Mutating a nanobody against a Kribbella AAA domain-containing protein

The starting nanobody sat against a helix near the C-terminus of its target, an AAA domain-containing protein from Kribbella, with CDR3 reaching a second helix and neighbouring strands and loops. All structures and outcomes here came from computed predictions, not measurements.

Target: MTDGPLLIVLTGLPYCGKTTLARALEQEGATVVELDHINRERGFRIEDGVPMAEWPETIRQAEVRIAQSGAEVVVLSWVNPSERDRQRWRDFASARGMRHLVVYLAADQELLDARRSAAVAAPDRHMLSDKVLQRVQRRFQPPTDALVLDATWSTRKQAELVTAAL

Starting nanobody: QVQLQESGGGLVQAGGSLRLSCAASGTIFNIYTMGWYRQAPGKERELVASITSSGLTKYADSVKGRFTISRDNAKNTVYLQMNSLKPEDTAVYYCAVSSRLLVYRARDYDYWGQGTQVTVSS

Modelled complex:
């Protein structure tokens, strides 16, 4: 049966549209856990990068929030740059009897550049520095075991593919 | 408020075919996913097939290759072509529709028809 709790793990480069998809699902009752939000609550400036030594605690706090949510659907939103990062969430979900699905929003560089430029015009958006963005892009390992969504698709089209995989 | 009208059920011999139709009417906003569920006596309601407004389909393993779902977006109508019917396909078939983004469980469907009986005899 498909009635157990579900963890959707988003992965993808900055500006690929993870937040847009997460917010759409939240509007229909999903609980969203964003690692950038946790880092901001911890007092970090995301724009300048978060020290590597701090990430284990941010991840631990995300795990606690997921475990305590009681939600039927949880969306975990982060770059999730390595297979090790993505596998950690699969293992976390399995240990708690949650169904899980890793979802990759795939975007080419032209799209990411355009969306970053558009974000500069938005008054309530925070911009990654060039240095931080380049580091994230360099470290990102595109997943080989994930549902691949085209970042240019509408949110509804993206949700169709998620539905089909479940 | 959306109302669903199923038609096309009935009695058929094993190996035969039936075509179910379901039209949605009333105050219709963004019917995104349409689907067919079935329920045999003493069993839970199960997904048979679903289709999105863009035409993306999903089928139960037990009906793949035998059943085909389609829809007419202009008429808000969904169809189920059932070929090579087996006695195990005997059930009440329900039409259902949803405007939600994630539709993977029966409770994700907002509106349900009253059902139409399909009986497949040996």
């Amino acid at each position: 049966m498909t009635d157990g709790p579900l963890l959707i793990v988003l992965t993808g480069l900055p500006y690929c549209g993870k937040t847009t998809l997460a917010r759409a699902l939240e509007q229909e009752g999903a609980t969203v856990v964003e690692l950038d939000h946790i880092n901001r609550e911890r007092g970090f400036r995301i724009e300048d990068g978060v020290p590597m030594a701090e990430w284990p605690e941010t991840i631990r706090q995300a795990e606690v929030r997921i475990a305590q949510s009681g939600a039927e659907v949880v969306v975990l939103s982060w770059v999730n740059p390595s297979e090790r990062d993505r596998q950690r969430w699969r293992d976390f979900a399995s240990a708690r009897g949650m169904r899980h699905l890793v979802v990759y929003l795939a975007a080419d560089q032209e799209l990411l550049d355009a969306r970053r430029s558009a974000a500069v015009a938005a008054p309530d958006r925070h911009m990654l520095s060039d240095k931080v963005l380049q580091r994230v892009q360099r470290r990102f390992q595109p997943p080989t075991d994930a549902l691949v969504l085209d970042a240019t698709w509408s949110t509804r089209k993206q949700a169709e593919l998620v539905t089909a995989a479940l | 408020q959306v109302q669903l009208q199923e038609s096309g059920g009935g009695l058929v011999q094993a190996g035969g075919s039936l075509r179910l139709s379901c039209a949605a009417s009333g105050t219709i906003f963004n019917i995104y996913t349409m689907g067919w569920y079935r329920q045999a006596p003493g069993k839970e309601r199960e997904l048979v097939a679903s289709i999105t407004s863009s035409g993306l389909t999903k089928y139960a393993d037990s009906v793949k290759g035998r059943f085909t779902i389609s829809r007419d977006n202009a008429k808000n109508t969904v169809y189920l072509q059932m070929n090579s019917l087996k006695p195990e396909d005997t059930a009440v078939y329900y039409c259902a529709v949803s405007s939600r983004l994630l539709v993977y469980r029966a409770r994700d469907y907002d509106y349900w028809g009253q059902g139409t009986q399909v009986t497949v005899s040996s």

Numbering is sequential along each chain, without an antibody scheme. In CDR1, Tyr32 rested on target Arg156. In CDR2, Thr52 and Ser54 hydrogen-bonded to target Glu160, and Leu56 lay against target Glu160 and Leu161. CDR3 set Leu101 between the helices, placed Leu102 and Tyr104 on hydrophobic side chains, and paired Arg105 and Arg107 with target Glu72. Each trial mutated the template, the best nanobody so far, and was compared with it.

1. Aspartate in place of Ser54, with histidine in place of Arg107, was predicted to diminish binding. Position 54 traded its hydrogen bond to target Glu160 for a close approach of like charges, while the salt bridge from 107 to target Glu72 became a hydrogen bond. Either could have contributed, and the template stayed.

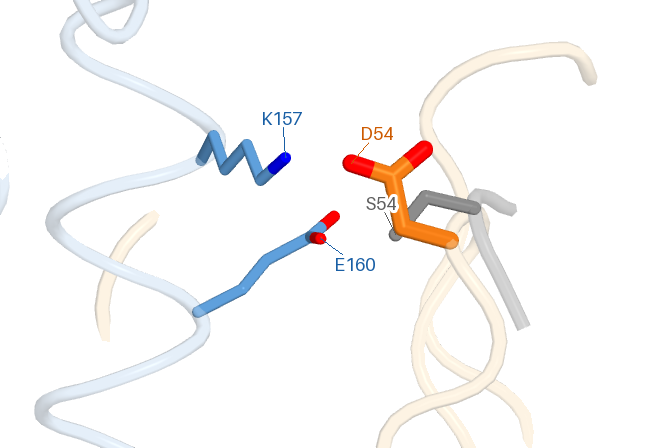
Aspartate in place of Ser54 near target Lys157 and Glu160, with the old side chain gray, the new orange and the target blue. Only one of the repeated predictions is pictured each time, with dashes for its possible hydrogen bonds; a bond that most other predictions lack is treated as absent in the text.

2. Glutamine in place of Ser99 and glutamate in place of Leu101 made binding much less likely, by the model. No reliable pose emerged. Ser99 had only grazed the target, but Leu101 had nestled among target Ala24, Leu25, Glu28, Arg156 and Ala159. A carboxylate probably suited that partly hydrophobic, already acidic site poorly.

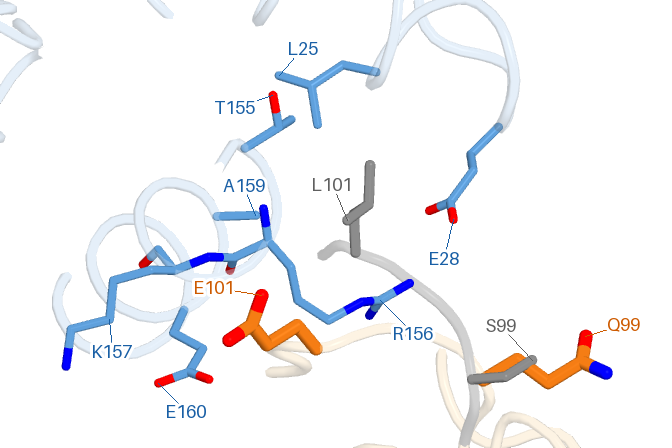
Glutamate in place of Leu101 and glutamine in place of Ser99, overlaid on the template's pose near target Glu28 and Arg156.

3. Aspartate in place of Ser99, asparagine in place of Leu101 and tyrosine in place of Val103 were predicted to diminish binding greatly. The model could not place this variant with confidence. Val103 had bonded to target Thr163 through its backbone, which tyrosine could in principle also do, so losing the leucine's nonpolar surface seemed the likelier problem.

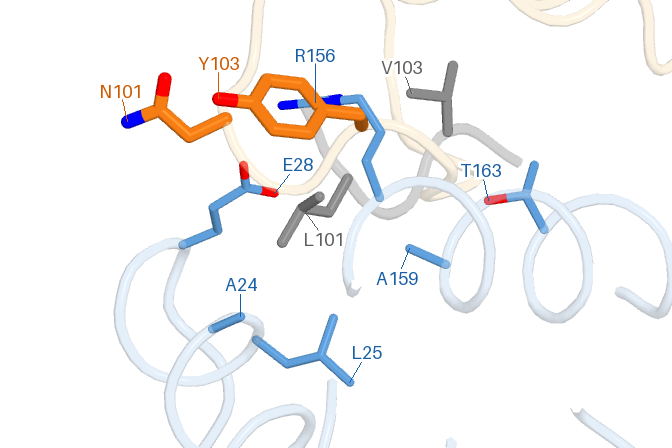
Asparagine in place of Leu101 and tyrosine in place of Val103, overlaid on the template's pose near target Leu25 and Thr163.

4. With phenylalanine in place of Tyr32, threonine in place of Ser53 and isoleucine in place of Leu102, binding was less likely, by the model. Contacts at 32 and 53 were unchanged. Ile102 kept target Leu25 but exchanged Val162 for Glu28 and Ala159. Meanwhile binder Leu101 lost target Ala24 and Leu25, and binder Arg100 lost its backbone bond to target Arg156. The beta-branched isoleucine may have shifted CDR3, at a cost that new packing elsewhere did not repay.

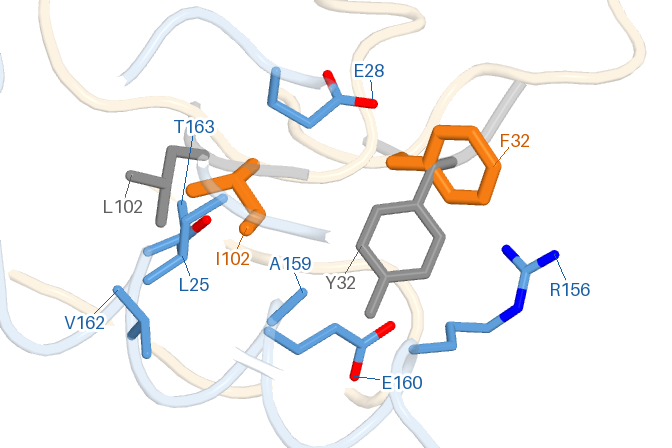
Isoleucine in place of Leu102 and phenylalanine in place of Tyr32, with target Leu25, Arg156 and Val162.

5. Aspartate in place of Ser54 and phenylalanine in place of Leu56 were predicted to boost binding, and this variant became the template. The ring kept target Glu160 and Leu161 and added Trp153 and Lys157, plausibly covering more nonpolar surface. Asp54 now packed against target Lys157 and made a backbone hydrogen bond with Glu160, though the like charges remained close. Since Asp54 had also appeared in trial 1, phenylalanine was the likelier contributor.

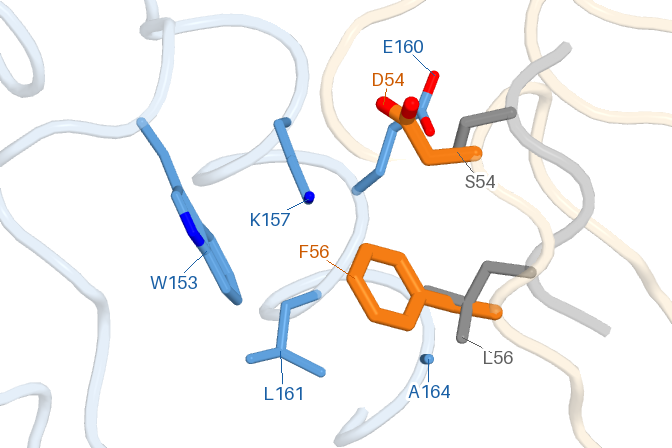
Phenylalanine in place of Leu56 and aspartate in place of Ser54, with target Trp153, Lys157, Glu160 and Leu161.

6. Asparagine in place of Tyr32, lysine in place of Arg100 and histidine in place of Arg107 made binding more likely, by the model, and all were carried forward. Asn32 still rested on target Arg156, and Lys100 settled against target Glu28, which the arginine had only brushed. His107 gave up salt bridges to target Asp3 and Glu72, so the contacts explained the gain only partly.

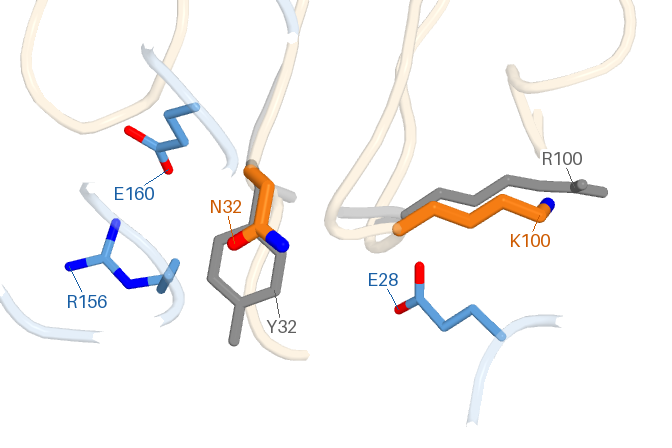
Asparagine in place of Tyr32 and lysine in place of Arg100, with target Glu28, Arg156 and Glu160.

7. Tryptophan in place of Asn32 and serine in place of Leu102 were predicted to diminish binding sharply, leaving no dependable pose. In this template Leu102 lay against target Val73, Val162 and Leu166, a hydrophobic patch that serine would cover poorly. Tryptophan may also have crowded target Arg156.

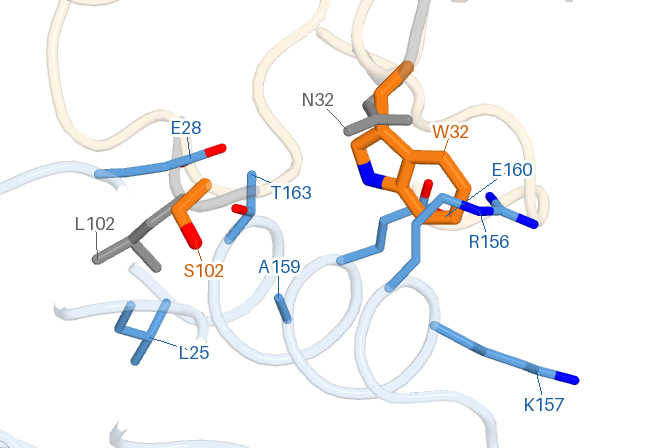
Serine in place of Leu102 and tryptophan in place of Asn32, overlaid on the template's pose near target Leu25 and Arg156.

8. A variant with arginine in place of Ser99, asparagine in place of Leu101 and methionine in place of Tyr104 was far less likely to bind, by the model. Its placement was uncertain. It had given up both the leucine between the helices and the ring against target Leu6 and Leu166, and either loss might have sufficed.

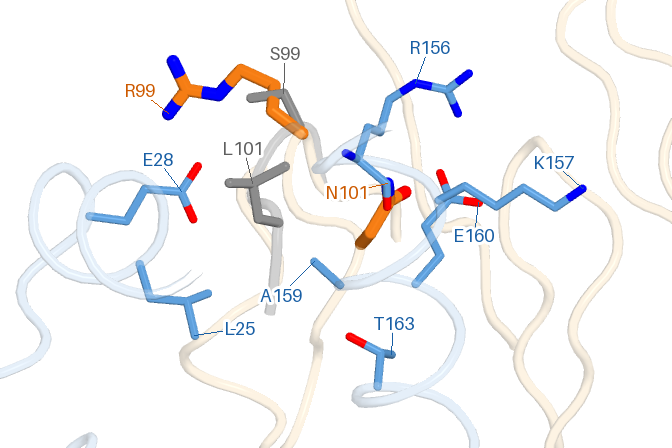
Asparagine in place of Leu101 and arginine in place of Ser99, overlaid on the template's pose near target Glu28 and Arg156.

9. Serine in place of Phe29, lysine in place of Ser53 and asparagine in place of Arg105 were predicted to boost binding, giving a new template. Position 29 had no stable contact before or after. Lys53 lost the serine's hydrogen bonds to target Arg156 and Glu160, and Asn105 reduced a salt bridge with target Glu72 to a hydrogen bond. However, binder Asn32 and Asp54 gained packing on target Glu160, and binder Tyr104 bonded to the backbone of target Gly4, while binder Leu101 lost target Ala159 and Thr163. The benefit may have come from this resettling.

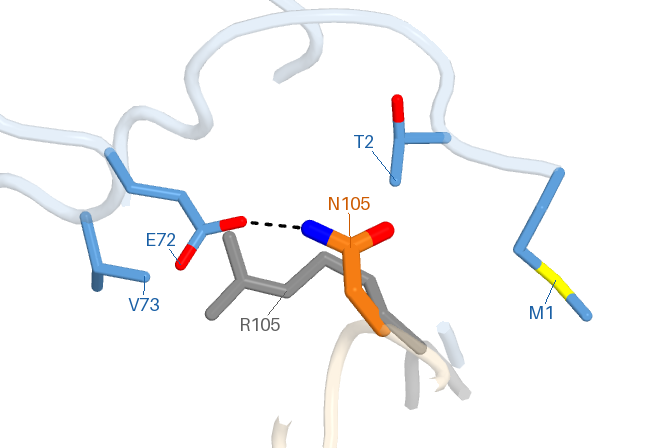
Asparagine in place of Arg105, with target Met1, Thr2, Glu72 and Val73.

10. Glycine in place of Asp54, isoleucine in place of Phe56 and arginine in place of Lys100 left binding much less likely, by the model, with no trustworthy pose. Asp54 had by now formed a salt bridge with target Arg156, impossible for glycine, and isoleucine probably could not match the ring's reach to target Trp153.

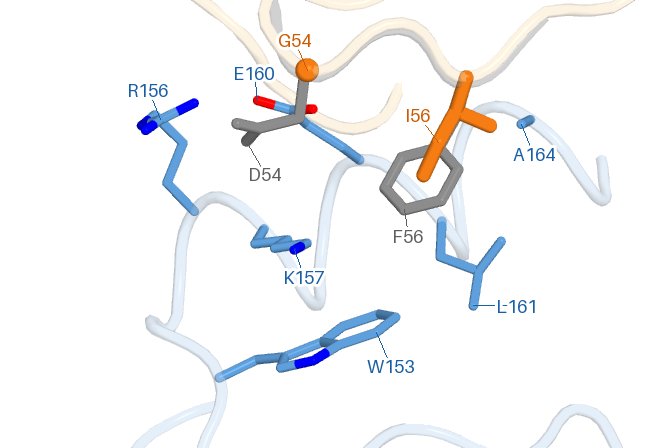
Isoleucine in place of Phe56 and glycine in place of Asp54, overlaid on the template's pose near target Trp153 and Arg156.

11. Proline in place of Leu101, serine in place of Val103 and histidine in place of Tyr104 were predicted to diminish binding severely. The pose was unresolved. Proline lacks an amide hydrogen and could have broken the backbone bond to target Glu28, while histidine might not span target Gly4, Leu6, Glu72, Arg99 and Leu166 as tyrosine had.

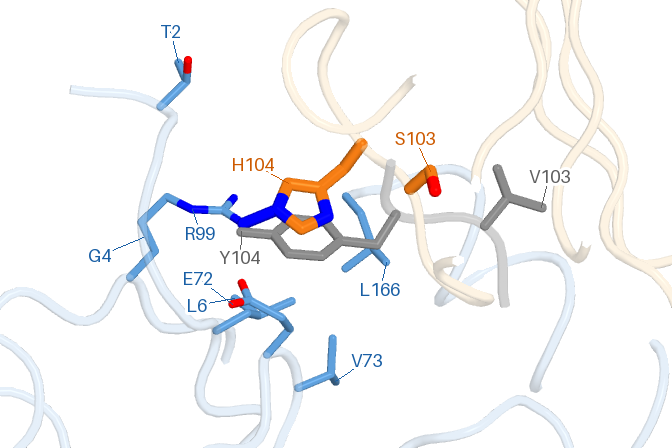
Histidine in place of Tyr104 and serine in place of Val103, with target Gly4, Leu6 and Leu166.

12. With histidine in place of Thr52 and arginine in place of Lys100, binding was far less likely, by the model. No convincing complex formed. Thr52 had both packed against and hydrogen-bonded to target Glu160, a fit that an imidazole might spoil, though the change beside target Glu28 could also have mattered.

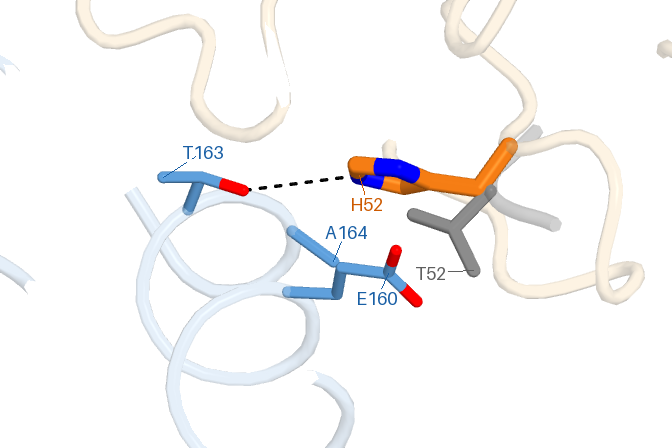
Histidine in place of Thr52, with target Glu160, Thr163 and Ala164.

13. Valine in place of Thr52, proline in place of Phe56 and leucine in place of Ala106 were predicted to diminish binding greatly, without a settled pose. Ala106 had made no lasting contact. Valine removed the hydroxyl serving target Glu160 and proline removed the aromatic ring, probably undermining CDR2 in two places.

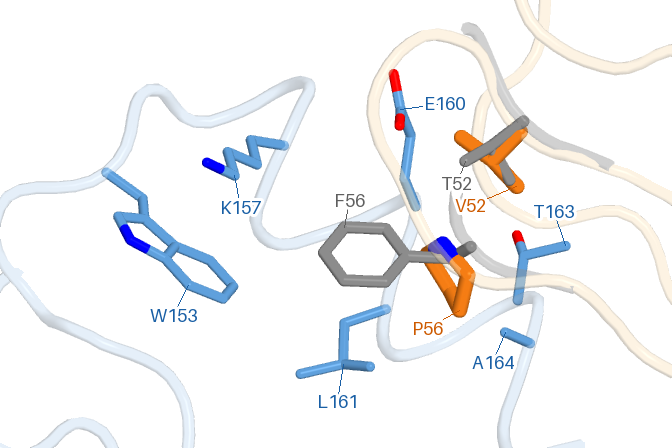
Proline in place of Phe56 and valine in place of Thr52, overlaid on the template's pose near target Trp153 and Glu160.

14. Tyrosine in place of Asn32 and arginine in place of Lys100 made binding much less likely, by the model, and the pose uncertain. Both residues had been accommodated in the starting design. Perhaps the resettled interface needed Asn32 against target Arg156 and Glu160, or Lys100 against target Glu28; the pair did not distinguish these possibilities.

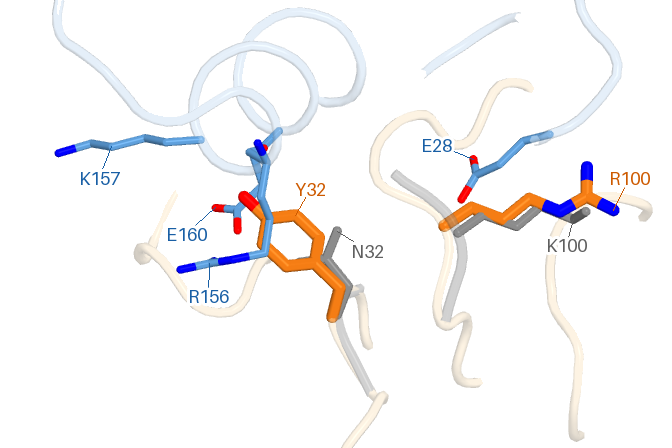
Tyrosine in place of Asn32 and arginine in place of Lys100, overlaid on the template's pose near target Glu28, Arg156 and Glu160.

15. Serine in place of Asp54, leucine in place of Phe56 and alanine in place of Leu101 were predicted to diminish binding sharply. No credible pose remained. The CDR2 reversions presumably surrendered contacts with target Arg156 and Trp153, and alanine was probably too short to fill the space among target Ala24, Glu28 and Arg156.

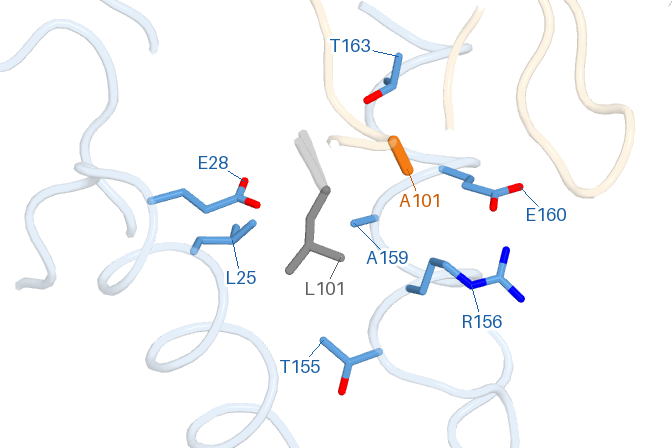
Alanine in place of Leu101, overlaid on the template's pose near target Leu25, Glu28 and Arg156.

The best design was the template from trial 9, carrying the mutations of trials 5, 6 and 9. By the model, it was far more likely to bind than the starting nanobody, and its interface was confidently predicted.

Final nanobody: QVQLQESGGGLVQAGGSLRLSCAASGTISNINTMGWYRQAPGKERELVASITKDGFTKYADSVKGRFTISRDNAKNTVYLQMNSLKPEDTAVYYCAVSSKLLVYNAHDYDYWGQGTQVTVSS

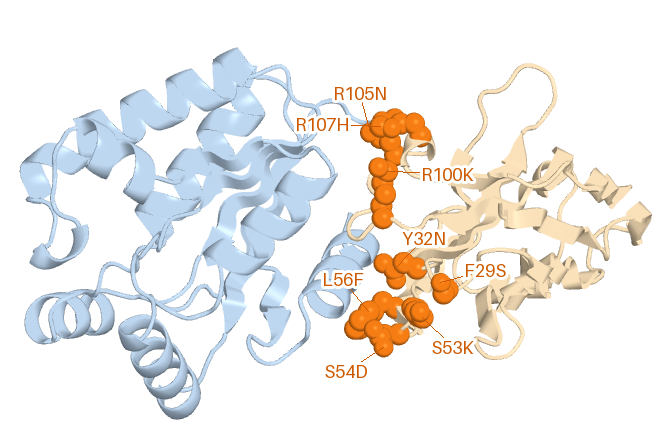
The final complex, with the target pale blue, the nanobody pale orange and side chains differing from the start as orange spheres.

No mutation was tested alone, so these preferences are inferences. In CDR3, the predictions favored leucine at 101 between the target's helices, leucine at 102 on its hydrophobic patch, and tyrosine at 104 against target Leu6 and Leu166. Along the C-terminal helix they favored a small hydroxyl at 52 for target Glu160, an aromatic ring at 56 reaching target Trp153, and, in that setting, aspartate at 54 and asparagine at 32 beside target Arg156. Lysine at 100 suited target Glu28, while neutral polar residues at 105 and 107 sufficed for target Glu72. They disfavored variants that replaced Leu101, Leu102, Tyr104 or Thr52, shrank Phe56 or restored Arg100.